User: The target is restriction alleviation protein Lar, from Bacillota.

Target sequence: MDPIYEIDLDVCPHCGGVGAIQDEQGWCVYVDCLDCGSHTVHAAYETPEERLAAAKQVAHLWNIGKVIHAGVGD

Starting nanobody, numbered sequentially: QLQLQESGPGLVKPSETLSLTCTVSGGSISSGNYWDGWIRQPPGKGLEWIGDIDHSGNTLYNPSLENRVTISVDTSKNQFSLKLSSVTAADTAVYYCAREEFDKETLEYSAVRGQGTLVTVSS

Backbone model:
Amino acid sequence: MDPIYEIDLDVCPHCGGVGAIQDEQGWCVYVDCLDCGSHTVHAAYETPEERLAAAKQVAHLWNIGKVIHAGVGD
Amino acid sequence: QLQLQESGPGLVKPSETLSLTCTVSGGSISSGNYWDGWIRQPPGKGLEWIGDIDHSGNTLYNPSLENRVTISVDTSKNQFSLKLSSVTAADTAVYYCAREEFDKETLEYSAVRGQGTLVTVSS
């Protein structure tokens, strides 16, 4: 099981919906809301160890409410 | 323990600058990595990140707000501040300050958030 998908996420801080860790395969990870599109900043990684650390970082941002709302200007 | 307290005017006129200060007290200055920042919640809506300033003085802002936001630090007073220019009614919200820390020994993040202060933008 890929460990980044085992990290606990609170409900979306914007809408209360479902959050998910997204992986841009070799580029970055972030959390977004599957219901409203609110999202964290993207955290870049190059190695599997950095990928796990980046996922923990963006999950932390999500869980404390540091999200950008969906819209133009991502 | 570490405590954060927001202060500033609760009422701001449209087109003017919203200015808030967060005072950090009750703990020692961290020797590790930390970020100070601001989050807001409009009435009846969810949270929105405004921006951060890290322990090295680097700023990062929400792209939706970045042309109107300035975050700064006054280390002599253990304070950091928010200025949001050209406000409209859409900027009415409860504003929270927060400090995040990363503990290099335990590899864990933690955060402390203030109680929040309502700022109303109104004529």

Model: Every structure and effect on binding described here comes from computation, not experiment.

User: In the binder's CDR3, E100 forms a salt bridge with target K66, hydrogen-bonds to H60 and touches I64, while Y109 lies against target K56, Q57 and H60. Does E100L with Y109Q gain or lose affinity?

Model: It loses much of its predicted affinity, and no reliable pose emerges. Removing both the charge and the ring may be responsible, but their effects cannot be separated.

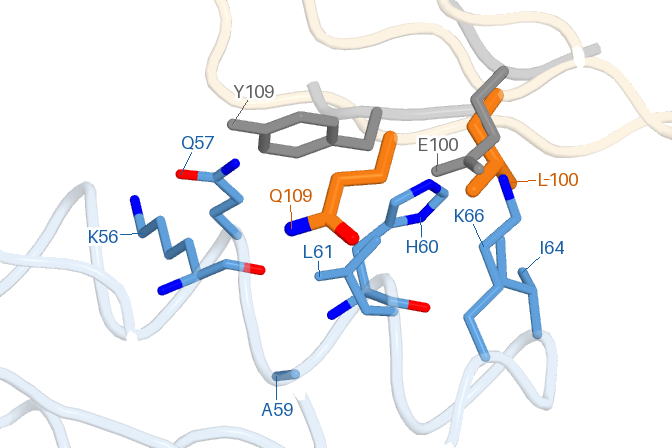
E100L and Y109Q overlaid on the earlier pose, with old side chains gray, new ones orange, and target residues, including H60 and K66, blue. Dashes in these pictures mark polar contacts in a single prediction; the description keeps to bonds found in a majority of the models.

User: Binder D52, in CDR2, also pairs with target K66. True or false: D52R, with Y109W beside target H60, weakens binding.

Model: True, predicted binding is far weaker, with no dependable pose. Arginine may repel K66, though the bulkier tryptophan could also contribute.

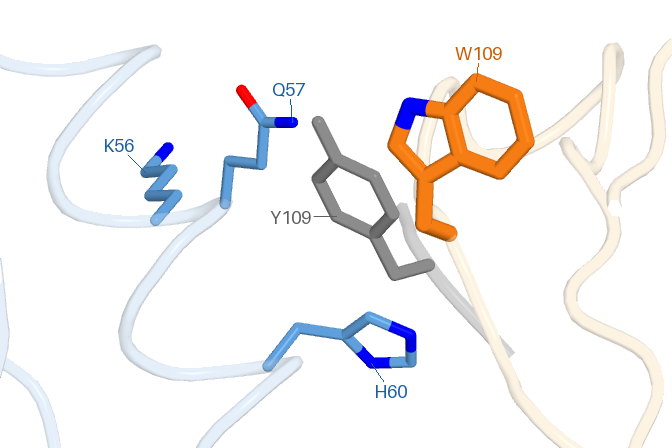
Y109W overlaid on the earlier pose, beside target K56, Q57 and H60.

User: Binder G37, in CDR1, grazes target K66, and binder S110 grazes target H60. Does G37E with S110G leave binding unchanged?

Model: No, computed binding drops sharply. The pose shifts: E37 hydrogen-bonds to target H60, G110 has no steady contact, and binder L107 reaches target E50. Framework I39 and L47 lose target K66 and P13 respectively, which may outweigh those gains.

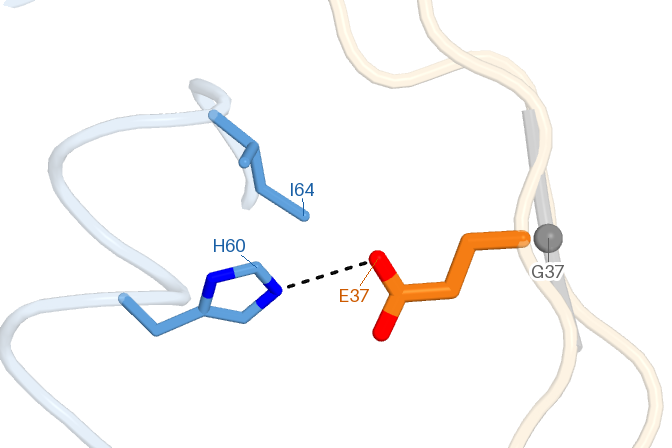
G37E near target H60 and I64, with the old binder overlaid on the new pose.

User: Does S110H alone, at that glancing contact with target H60, loosen the hold?

Model: Yes, the modelled hold is greatly reduced, and the binder has no clear placement. Histidine may be too large here.

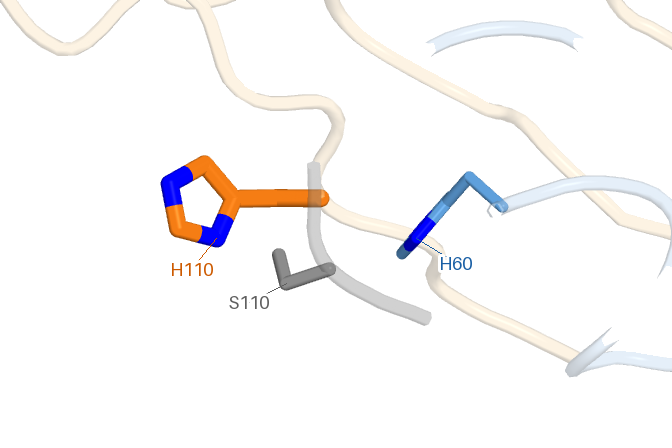
S110H beside target H60.

User: Y109R and S110L replace both of those neighbours of target H60. Is affinity gained or lost?

Model: Predicted affinity falls steeply. No trustworthy pose is available to show why, and either edit could be responsible.

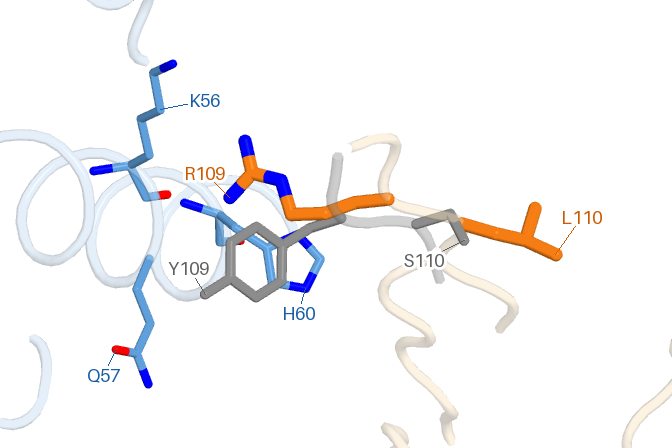
Y109R and S110L overlaid on the earlier pose, near target K56, Q57 and H60.

User: Binder A111 rests against target I64. True or false: A111Y, with S110R beside target H60, weakens binding.

Model: True, it is expected to bind far less well, and its placement is uncertain. Two large side chains may crowd the target helix.

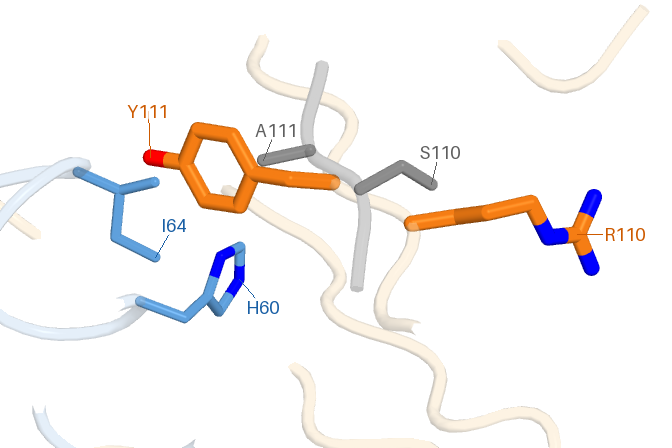
A111Y and S110R with target H60 and I64.

User: E100D shortens the acid paired with target K66, and Y109S removes the ring lying on target K56, Q57 and H60. Is binding unchanged?

Model: No, predicted binding goes up, and this variant becomes the working design. D100 keeps the salt bridge and touches target I64, while S109 hydrogen-bonds to target H60. Binder F102 now meets target A53, K56 and Q57, although binder L47 and E48 lose target H69. The shorter acid may fit better, but this pair does not isolate its effect.

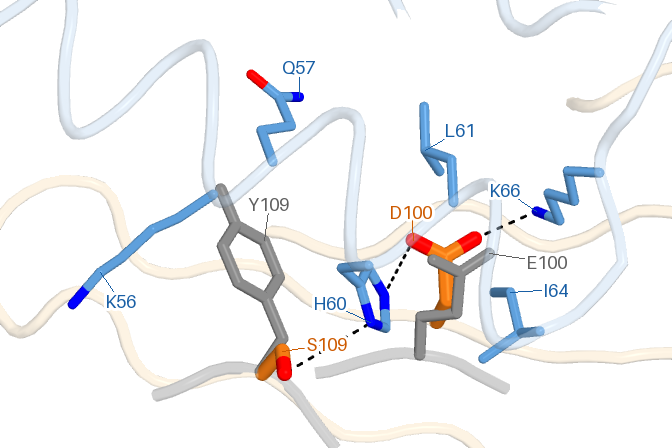
E100D and Y109S with target K56, Q57, H60, L61, I64 and K66.

User: Binder E101 only brushes target H60. Does E101D reduce the hold?

Model: No, the computed hold is about the same, and the edit is not kept. D101 also just brushes H60, so the acid's length probably matters little here.

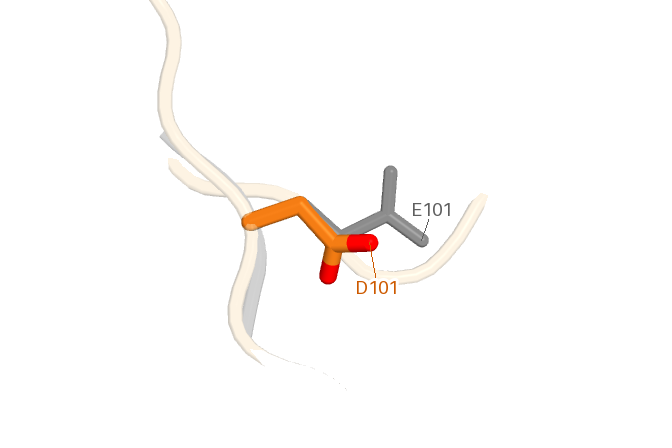
E101D, with no target residue close enough to draw.

User: Binder D100 contacts target K66 and I64. Does reverting it with D100E gain or lose affinity?

Model: It loses heavily in the prediction, leaving no reliable pose. With S109 present, aspartate is clearly preferred. The charge is the same, which suggests that reach matters.

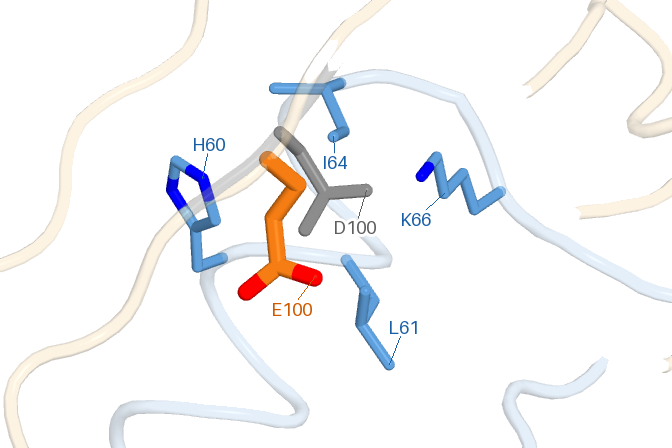
D100E with target H60, L61, I64 and K66.

User: Binder K104, in CDR3, skims target A53 and Q57. True or false: K104S binds less well than the working design.

Model: False, it is predicted to bind about as well, and K104 stays. S104 skims only A53, and binder L107 picks up target L52. The lysine appears to contribute little.

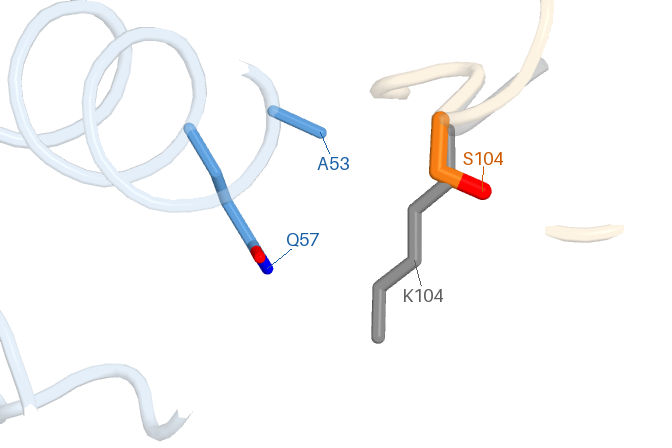
K104S near target A53 and Q57.

User: Does K104Y, at the same light contact, leave binding unchanged?

Model: Yes, modelled binding is essentially unchanged, so the working design stands. Y104 lies against target A53 and Q57 and hydrogen-bonds to Q57, yet these added contacts bring no evident benefit.

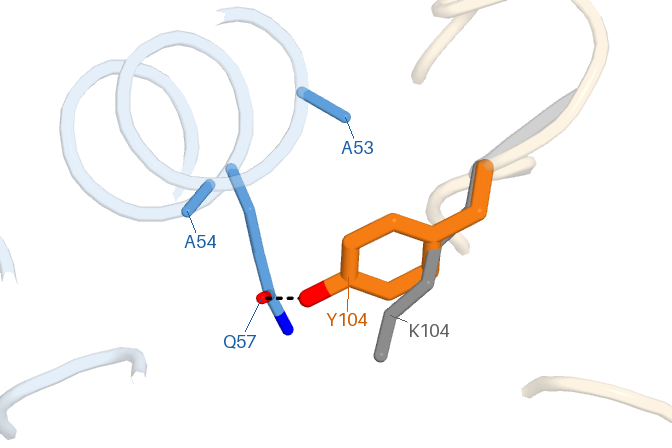
K104Y near target A53, A54 and Q57.

User: Binder S109 hydrogen-bonds to target H60. Does restoring tyrosine with S109Y loosen the hold?

Model: No, the predicted hold becomes firmer, and Y109 joins D100 in the working design. The ring covers target K56, Q57 and H60, and binder L47 and E48 regain target H69. Binder F102 leaves target A53 and K56, and D100 leaves target I64. A broad ring probably fits this helix face better than serine does.

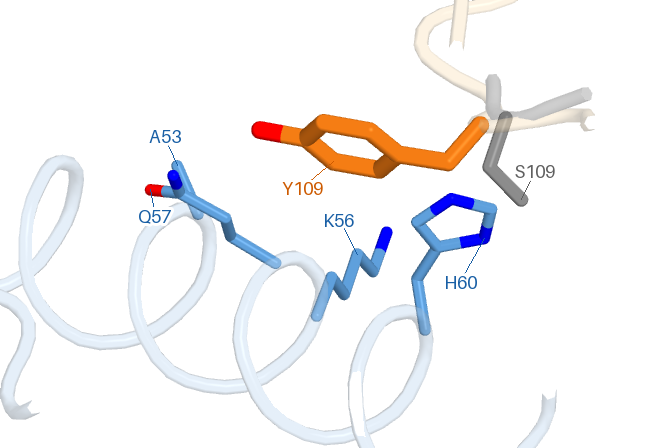
S109Y with target A53, K56, Q57 and H60.

User: Does Y109L, replacing that ring on target K56, Q57 and H60, gain or lose affinity?

Model: It loses a great deal of computed affinity, with no settled pose. Hydrophobicity alone seems insufficient, since leucine lacks both tyrosine's flat ring and the hydroxyl that tyrosine and serine share.

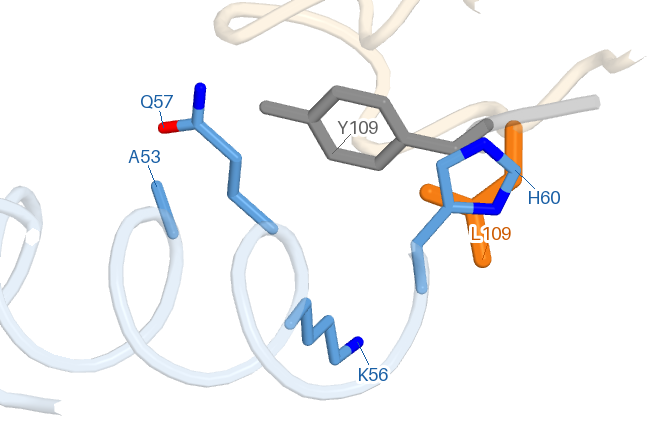
Y109L with target A53, K56, Q57 and H60.

User: Binder G37 hardly reaches target K66. True or false: G37L weakens binding.

Model: True, predicted binding is much weaker. L37 only grazes target I64 and K66. Binder D100 gains contact with target I64 and a hydrogen bond to H60, but binder I39 loses target K66, and L47 loses target G65 and H69. The added bulk may displace the framework.

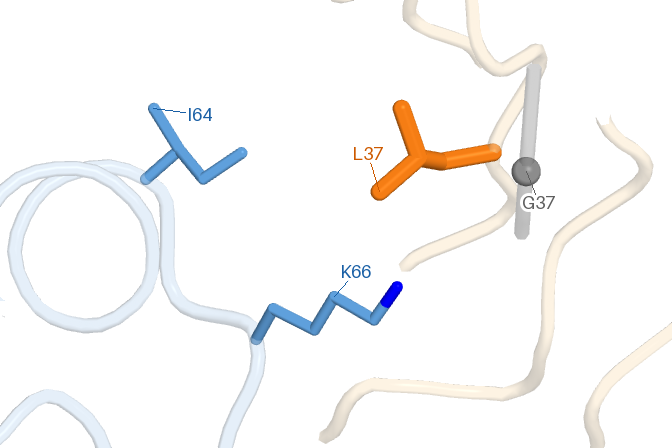
G37L beside target I64 and K66.

User: Does G37N, putting a polar group in place of that glycine near target K66, leave binding unchanged?

Model: No, modelled binding goes far down. N37 touches and hydrogen-bonds to K66, and binder D100 makes the same gains as with leucine, but the same framework contacts disappear. The new bonds apparently cannot make up for them.

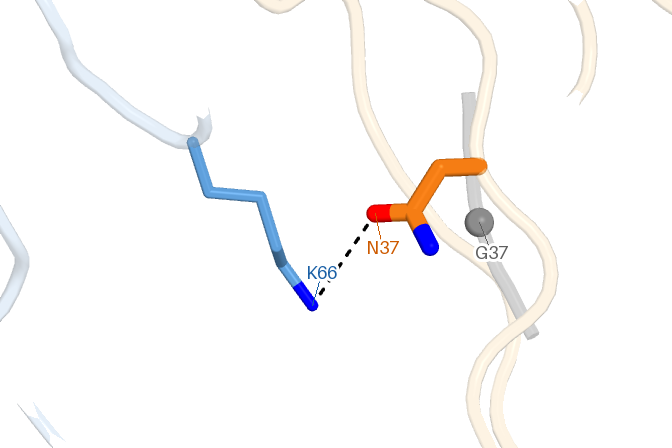
G37N beside target K66.

User: Binder D100 pairs with target K66 and touches H60, while Y109 covers target K56, Q57 and H60. Does D100S with Y109I reduce the hold?

Model: Yes, the expected hold is far weaker, and no convincing pose remains. Losing the salt bridge, the ring or both could explain it.

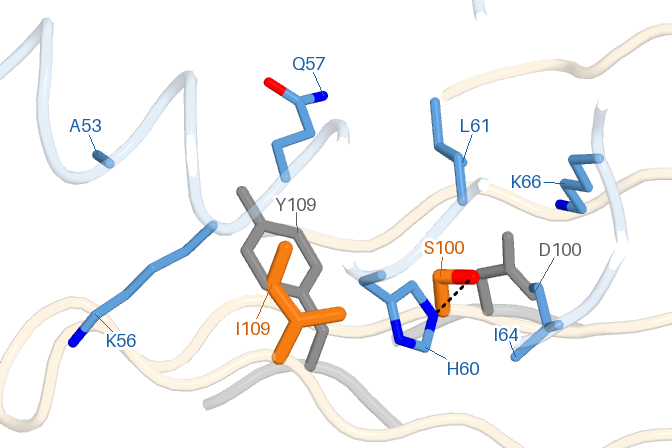
D100S and Y109I amid target residues including K56, Q57, H60 and K66.

User: Does D100Q alone, replacing the acid that faces target K66 and H60, gain or lose affinity?

Model: Predicted affinity drops greatly, and the placement is unresolved. Glutamine is neutral and longer than aspartate. Since glutamate also fares worse here, length may matter as well as charge.

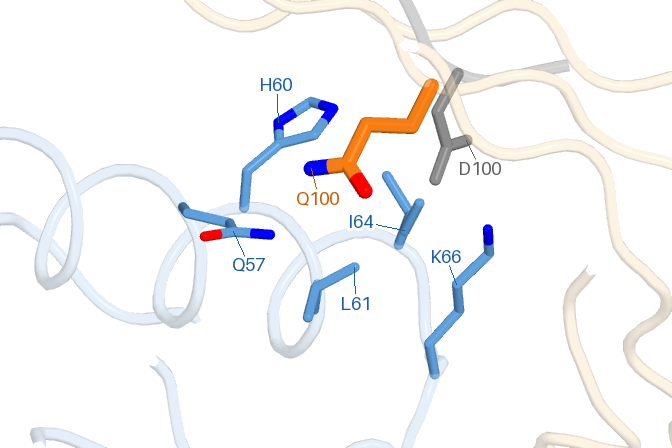
D100Q with target Q57, H60, L61, I64 and K66.

User: True or false: G37F, replacing the glycine that grazes target K66, weakens binding.

Model: True, computed binding is far weaker. F37 rests against target I64 and K66, and binder D100 again gains its contact with I64 and hydrogen bond to H60. However, binder I39 loses target K66, and L47 loses target G65 and H69, again suggesting that a side chain here unseats the framework.

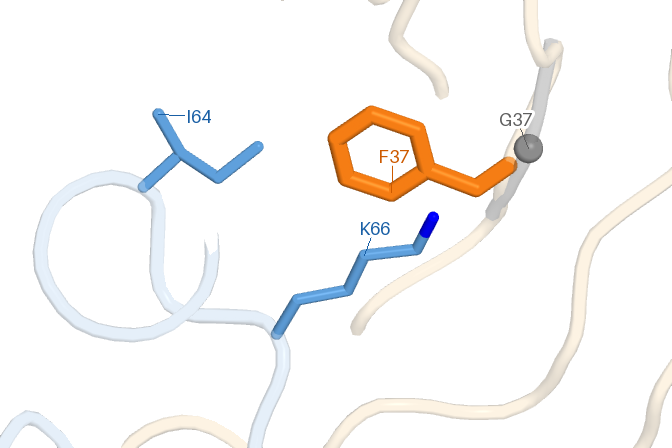
G37F beside target I64 and K66.

User: Which design comes out best overall?

Model: The working design with D100 and Y109. It differs from the start only by E100D and is predicted to bind far better.

Final sequence: QLQLQESGPGLVKPSETLSLTCTVSGGSISSGNYWDGWIRQPPGKGLEWIGDIDHSGNTLYNPSLENRVTISVDTSKNQFSLKLSSVTAADTAVYYCARDEFDKETLEYSAVRGQGTLVTVSS

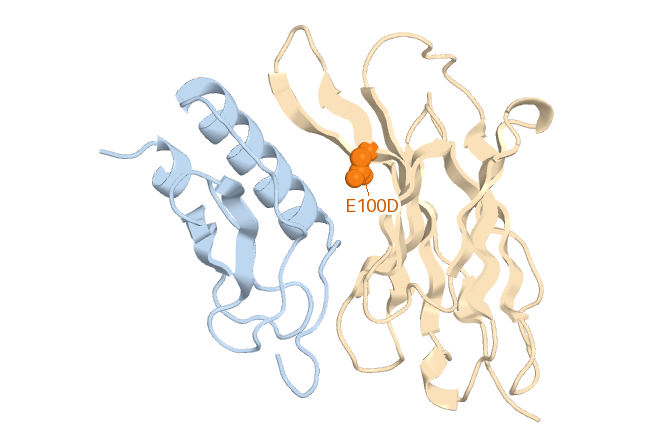
The final complex, with the target pale blue, the binder pale orange and the E100D side chain as orange spheres.

User: What does this target want from a binder?

Model: The predictions favor two binder acids, D52 and D100, paired with target K66, and at position 100 aspartate does much better than glutamate. They also favor tyrosine at 109, lying along the target helix at K56, Q57 and H60. Serine there is a weaker option that holds up with D100 but not E100. Nearby, the small binder A111 meets target I64.

The framework carries much of the remaining modelled interface, although no variant edits these positions. Binder L47 and W49 form backbone hydrogen bonds with target P13 and V67 respectively, and W49 spreads across target V41 and K66 through I68. Binder I39 meets target K66, binder L47 and E48 meet H69, and binder N62 and P63 meet I68.

The predictions favor keeping glycine at 37 and avoiding leucine at 109, longer or neutral residues at 100, and probably bulk at 110. A positive charge at 52 and bulk at 111 are suspect, though seen only in paired edits. Positions 101 and 104 tolerate the edits tried without benefit, and new contacts at 37 do not repay the framework contacts lost with them.